Target: reactive intermediate/imine deaminase from Lacticaseibacillus.

Target sequence: MIKRLTSTNAPAPIGSYSAATQIGSVLFTSGQLPFIPESKDIPDGIIAQTKQVMANLNHILVDNGTSFDHVAKTTVYINDLKLLPTFDQVYRSYFHDGFPARTAVLVSELPAQTLLEVDMVAEVPED

Starting antibody Fv, with the heavy chain (HC) and light chain (LC) each numbered sequentially: VH: QVQLVQSEAEVKKPGSSVKVSCKASGGTFDDYILSWVRQAPGQGLEWMGGIDILQNEPNYAQKFQGRVTITADKSTSTAYMELSSLRSEDTAVYYCARQDLDYEYFYVTAFQYWGQGTLVTVSS VL: DIQMTQSPSSLSASVGDRVTITCRASQSVNDDLNWYQQKPGKAPKLLIYAADNLESGVPSRFSGSGSGTDFTLTISSLQPEDFATYYCQQMHRDPFTFGQGTKVEIK

Co-folded model of the target and the binder:
Amino acid sequence: MIKRLTSTNAPAPIGSYSAATQIGSVLFTSGQLPFIPESKDIPDGIIAQTKQVMANLNHILVDNGTSFDHVAKTTVYINDLKLLPTFDQVYRSYFHDGFPARTAVLVSELPAQTLLEVDMVAEVPED
Amino acid sequence: QVQLVQSEAEVKKPGSSVKVSCKASGGTFDDYILSWVRQAPGQGLEWMGGIDILQNEPNYAQKFQGRVTITADKSTSTAYMELSSLRSEDTAVYYCARQDLDYEYFYVTAFQYWGQGTLVTVSS
Amino acid sequence: DIQMTQSPSSLSASVGDRVTITCRASQSVNDDLNWYQQKPGKAPKLLIYAADNLESGVPSRFSGSGSGTDFTLTISSLQPEDFATYYCQQMHRDPFTFGQGTKVEIK
């Protein structure tokens, strides 16, 4: 049975998608762009945009009973592969005990000329 | 191999600014980060910020946000650190250090290469 | 900010001694911990990166260990040229902070 999930602290979805969905104990986030909640401003540069994407993902995960430490898979869409080392240096700071599986791919263009989009698959631990 | 040569020592008055240069030579790669680390006399090391040379993207430690400006000129392989509103506690040796970008495994290295340091003395 | 605390602040040892320096992070830094050696009047020199990887050209008597919050630099047999100050540094999250240093003196 698929649950459709929300997050009040992440940017509100605009369009035909949920912030996240869950089947059993597995949670799938929507792709997160580096929009600042409420204002929808985009921070400048890969460091700030990665921090914003990770903040948005964190809200979705925490609001729905999980955390970065329960993420099994991360998928990264980035518009320049030369940004990946710097992305990684920021990204890795959010994980305390090992890292999820990860795919990173180059895309030709992202919405609003953002540098990256990230989605995650996480387990939702039992109470 | 890779060498980082910094500008000469400077003596500055409180309230002024200083701009220290770091010229990279040697090696075959254009993609790296130049970071700035300072050391007050008899004290430890303090990271101030750095710049990704290719992307021209600076990153500043919060403590120095608003006072430090880090820039780079790719045509001369030179980075600059400018510190404004100098105080006596800014007296230190300022080092530049280079980190490489790995595009096979996508990580940023430790501070492998260091400049000789530039002493900046702030006194009235 | 992640604070890095080194122990001891200084030590005296004889040539041939095994020397151990510890570094504790205020929160987990995974294995993103580096060690540097600095001699008086010189720039720091990288010894160990990512907790336990020996930098090229560094003698094998130097080794690093640890993960998370507790890290150790070991010099298996102290040599006269190892007189220096040693710093740990986390590269997990900016600002990339250093420990306060450990001064190693030869008896």

All structures and outcomes below were computed by a predictive model, and none was checked by experiment.

## Step 1: HC Y107N and LC M91Q

Two edits were made together. HC Y107 in CDR-H3 had only grazed target P85 and D88, and LC M91 in CDR-L3 had only grazed target Q89. Against the target, the double variant was predicted to perform better than the starting design, and it became the current lead.

HC N107 stayed marginal, whereas LC Q91 hydrogen-bonded to target Q89 through both backbone and side chain. Hydrogen bonds also appeared from HC D52 to target T86, and from HC E57 and Y103 to the target backbone at A48 and K82, respectively. Pairing glutamine with glutamine plausibly helped, but neither edit was tested alone.

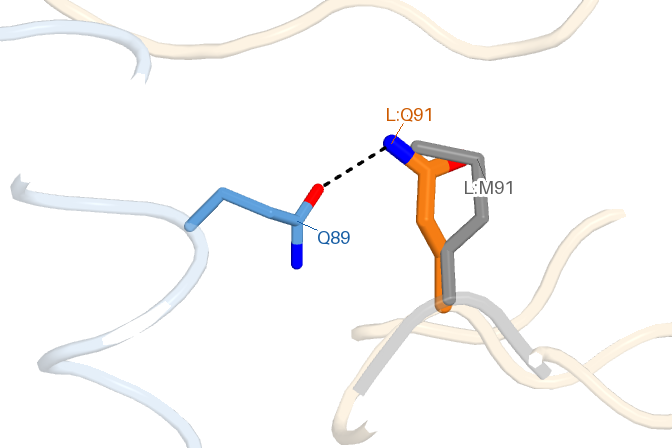
LC M91Q beside target Q89, with the old side chain in gray, the new one in orange and the target in blue. Only one of the repeated predictions is pictured each time, with dashes for its possible hydrogen bonds; the text counts only contacts that most of the models share.

## Step 2: HC D102V

HC D102 in CDR-H3 had made only glancing contact with target P85. When valine was introduced, predicted binding was greatly weakened, and the edit was dropped.

The variant could not be placed on the target with confidence, so its contacts offered no explanation. Aspartate may have supported a loop shape that the branched, nonpolar valine could not.

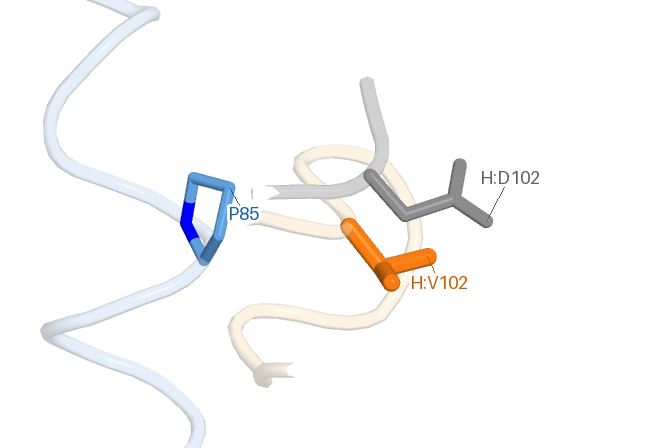
HC D102V near target P85, with the variant laid onto the earlier design's pose.

## Step 3: LC S28T

LC S28 in CDR-L1 had rested against target loop residue H96 and hydrogen-bonded to its backbone. The computed verdict on the threonine variant was an impaired binder, so serine stayed.

LC T28 still touched target H96 but lost the hydrogen bond. Its extra methyl group may have turned the hydroxyl away from the backbone.

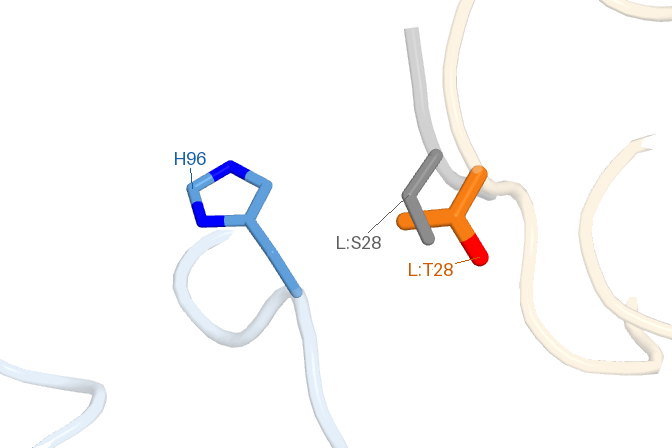
LC S28T beside target H96.

## Step 4: HC L54W

HC L54 in CDR-H2 had lain against K82 on a target helix. HC L54W sharply weakened modelled binding and was not kept.

Tryptophan still contacted target K82, but HC F106 lost its contact with target P85. The bulky ring perhaps disturbed how CDR-H3 sat on the same helix, although this small change hardly accounted for so large a loss.

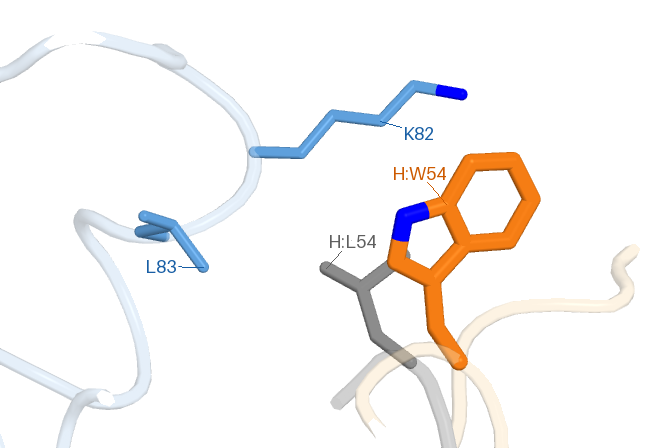
HC L54W with target K82 and L83.

## Step 5: HC E57S

HC E57 in CDR-H2 had nestled against target G45, I46 and I47 and hydrogen-bonded to the backbone of I46, I47 and A48. The serine variant gave a predicted affinity loss, and the current lead stood.

HC S57 bonded to the backbone of target D44 instead. HC L54 gained contact with target L83, but HC D52 lost its bond to target T86 and LC S28 let go of target H96. Glutamate probably capped the exposed backbone NH groups at the start of a target helix, a role poorly suited to short, neutral serine.

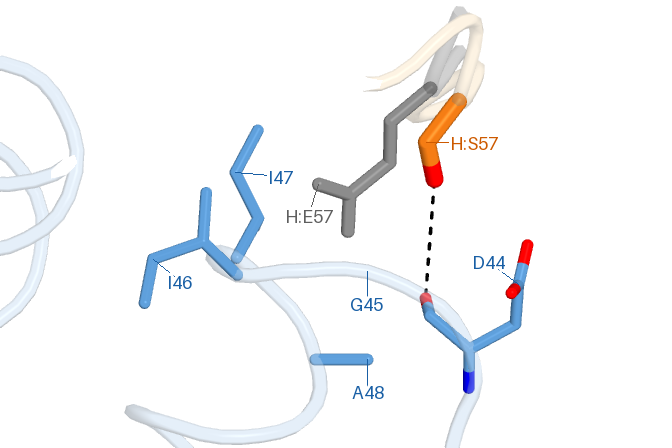
HC E57S with target D44 through A48.

## Step 6: HC E57Y

The same glutamate, which had engaged target G45 through A48, was changed to tyrosine. Against the target, this variant was predicted to perform worse than the current lead, and it was set aside.

HC Y57 leaned on target D44 and G45 without the backbone hydrogen bonds, and the bond from HC D52 to target T86 disappeared. Aromatic bulk apparently could not replace the carboxylate.

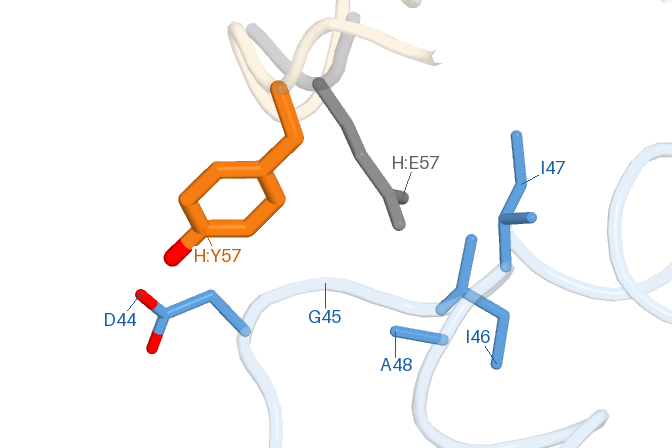
HC E57Y with target D44 through A48.

## Step 7: HC D52L

HC D52 in CDR-H2 had hydrogen-bonded to T86 on a target helix. When leucine was introduced, predicted binding improved, and the variant became the current lead.

HC L52 packed against target T86. HC N59 gained a hydrogen bond to target K51, while HC Y103 lost its bond to the target K82 backbone. Threonine offers a methyl group as well as a hydroxyl, and covering it with leucine may have avoided the cost of burying a charge.

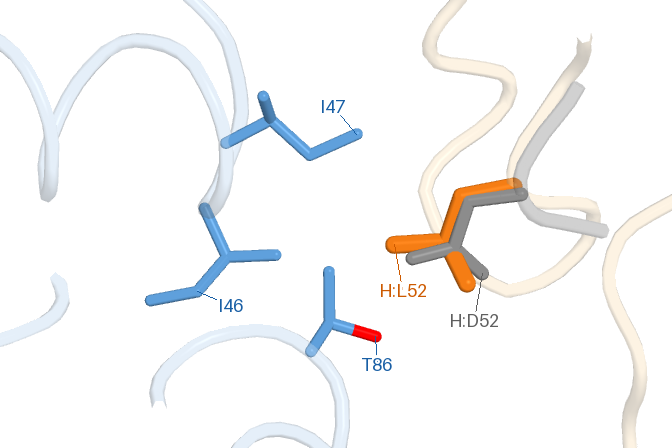
HC D52L with target I46, I47 and T86.

## Step 8: HC F106L

HC F106 in CDR-H3 had covered target L84 and P85. HC F106L left computed binding essentially unchanged, and phenylalanine was retained.

Leucine reached only target L84, while LC R93 picked up contact with target Y94. Either the smaller hydrophobic side chain sufficed, or the new contact offset the lost one.

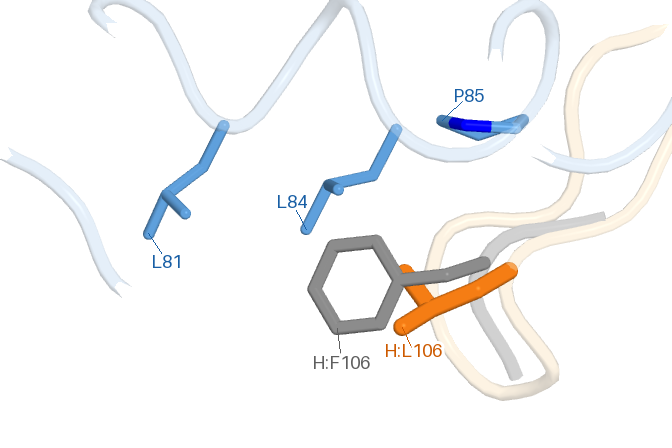
HC F106L with target L81, L84 and P85.

## Step 9: HC I53P

HC I53 in CDR-H2 had made no lasting contact with the target. The proline variant gave a predicted affinity gain and was carried forward as the current lead.

Proline had no steady contact either. Nearby, HC Q55 gained packing against target I46, and HC N59 lost its bond to target K51. The benefit was presumably indirect, with proline restricting the loop to a shape that suited its neighbors.

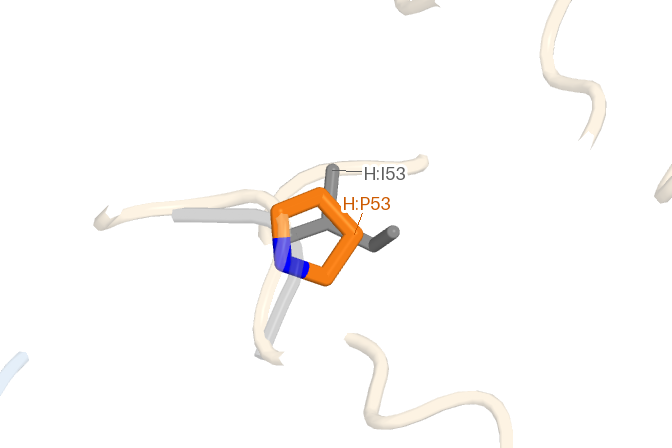
HC I53P, with no target residue close enough to be drawn.

## Step 10: LC N30G

LC N30 in CDR-L1 had hydrogen-bonded to the backbone of target F95. The modelled verdict on the glycine variant was an equivalent binder, and the current lead was kept.

Glycine did not engage the target, but LC H92 gained bonds to the target backbone at R92 and F95, possibly compensating. HC Q55 lost its packing against target I46.

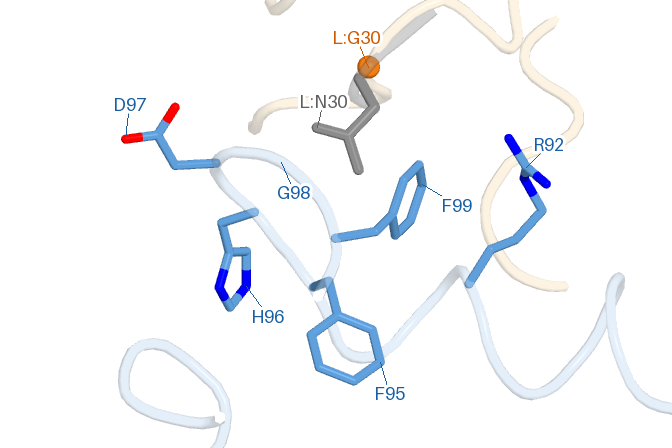
LC N30G with target R92 and F95 through F99.

## Step 11: HC L52I

HC L52, which had sat against target T86, was changed to its isomer. Against the target, the isoleucine variant was predicted to perform worse than the current lead, so leucine stayed.

HC I52 touched target I47 as well as T86, so lost contacts did not explain the result. Branching closer to the backbone may have strained the loop.

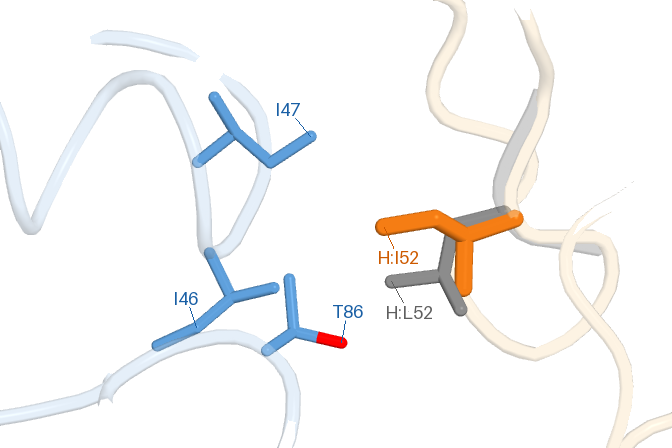
HC L52I with target I46, I47 and T86.

## Step 12: HC V108H

HC V108 in CDR-H3 had fitted against target P85 and Q89, a helical turn apart. When histidine was introduced, predicted binding was weakened, and the edit was discarded.

HC H108 kept only the contact with target Q89. HC N59 regained its bond to target K51, but LC Q91 lost its side-chain bond to target Q89. The larger, polar ring probably crowded a site shared by both chains.

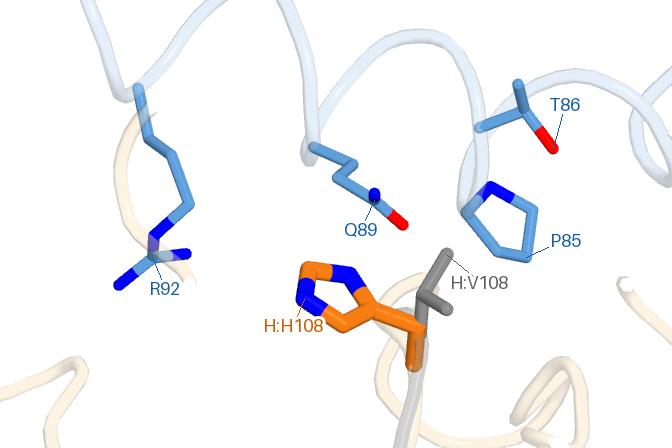
HC V108H with target P85, T86, Q89 and R92.

## Step 13: HC E57Y

This edit recurred, now alongside HC L52 and P53, where the glutamate had still held the backbone of target I46 through A48. HC E57Y weakened modelled binding and was again dropped.

Tyrosine once more lay against target D44 and G45, and HC Q55 gained contact with target G45. The edited loop apparently still depended on glutamate's hydrogen bonds.

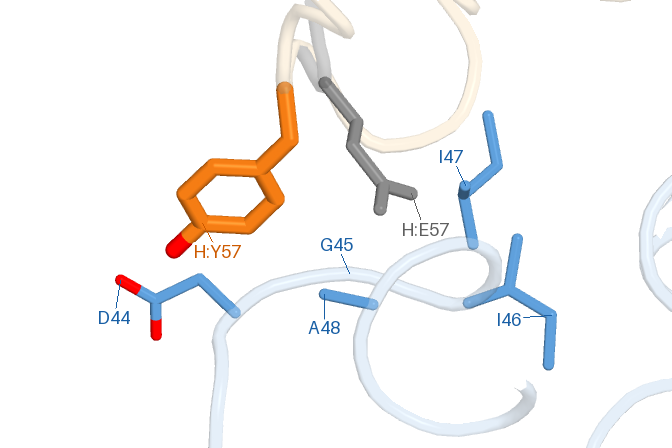
HC E57Y in the later design, with target D44 through A48.

## Step 14: HC Q55D

HC Q55 in CDR-H2 had touched target I46 and L83 and hydrogen-bonded to the I46 backbone. The aspartate variant gave a predicted affinity loss, so glutamine remained.

HC D55 kept the hydrogen bond but lost the packing. HC E57 lost its bonds to target I46 and I47 and its packing against I47, ending up beside the like-charged target D44. A salt bridge formed between HC D31 and target K82. The added negative charge may have pushed HC E57 from its site.

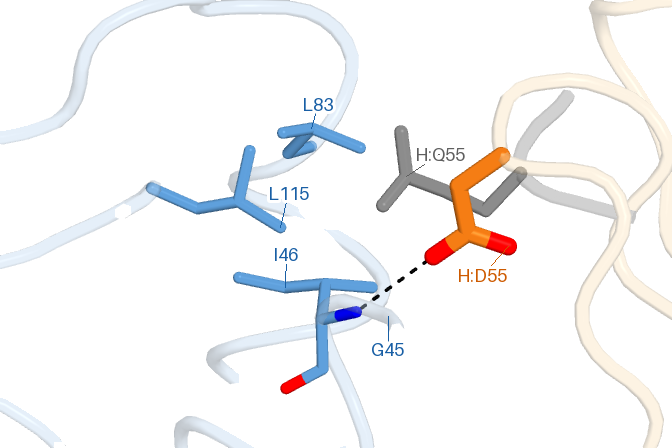
HC Q55D with target G45, I46, L83 and L115.

## The final design and what the predictions favored

The best design came from step 9 and carried HC D52L, I53P and Y107N with LC M91Q. It was predicted to bind far better than the starting design.

Final sequence: VH: QVQLVQSEAEVKKPGSSVKVSCKASGGTFDDYILSWVRQAPGQGLEWMGGILPLQNEPNYAQKFQGRVTITADKSTSTAYMELSSLRSEDTAVYYCARQDLDYEYFNVTAFQYWGQGTLVTVSS VL: DIQMTQSPSSLSASVGDRVTITCRASQSVNDDLNWYQQKPGKAPKLLIYAADNLESGVPSRFSGSGSGTDFTLTISSLQPEDFATYYCQQQHRDPFTFGQGTKVEIK

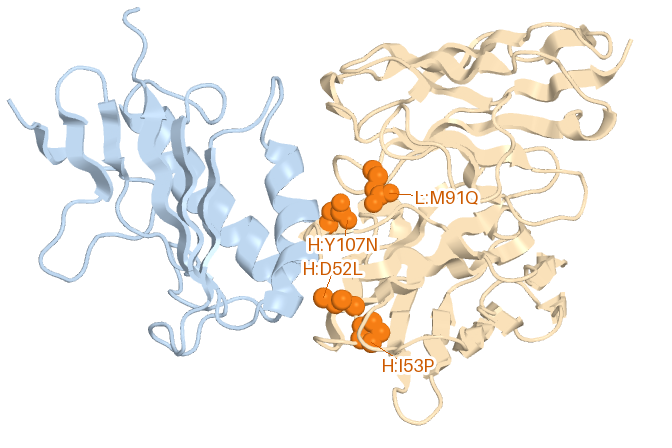
The whole final complex, with the target in pale blue, the binder in pale orange and side chains that differ from the start as orange spheres.

In CDR-H2, the predictions favored glutamate at HC 57 against the backbone of target I46 through A48, neutral glutamine at HC 55, leucines at HC 52 and 54 against target T86, K82 and L83, and proline at HC 53. In CDR-H3, HC L101, Y103, F106 and V108 surrounded target P85 with nonpolar surface, and leucine served about equally at HC 106.

The light chain's share was more polar. LC Q91, introduced together with HC N107, bonded to target Q89. LC S28, H92 and R93 held the target backbone at H96 and S93, while LC D32 and D94, never edited, formed salt bridges with target R92 and K51. LC N30 appeared replaceable by glycine.

The predictions most strongly disfavored tryptophan at HC 54 and valine at HC 102. They also argued against serine or tyrosine at HC 57, aspartate at HC 55, histidine at HC 108, and even conservative swaps to beta-branched side chains at HC 52 and LC 28.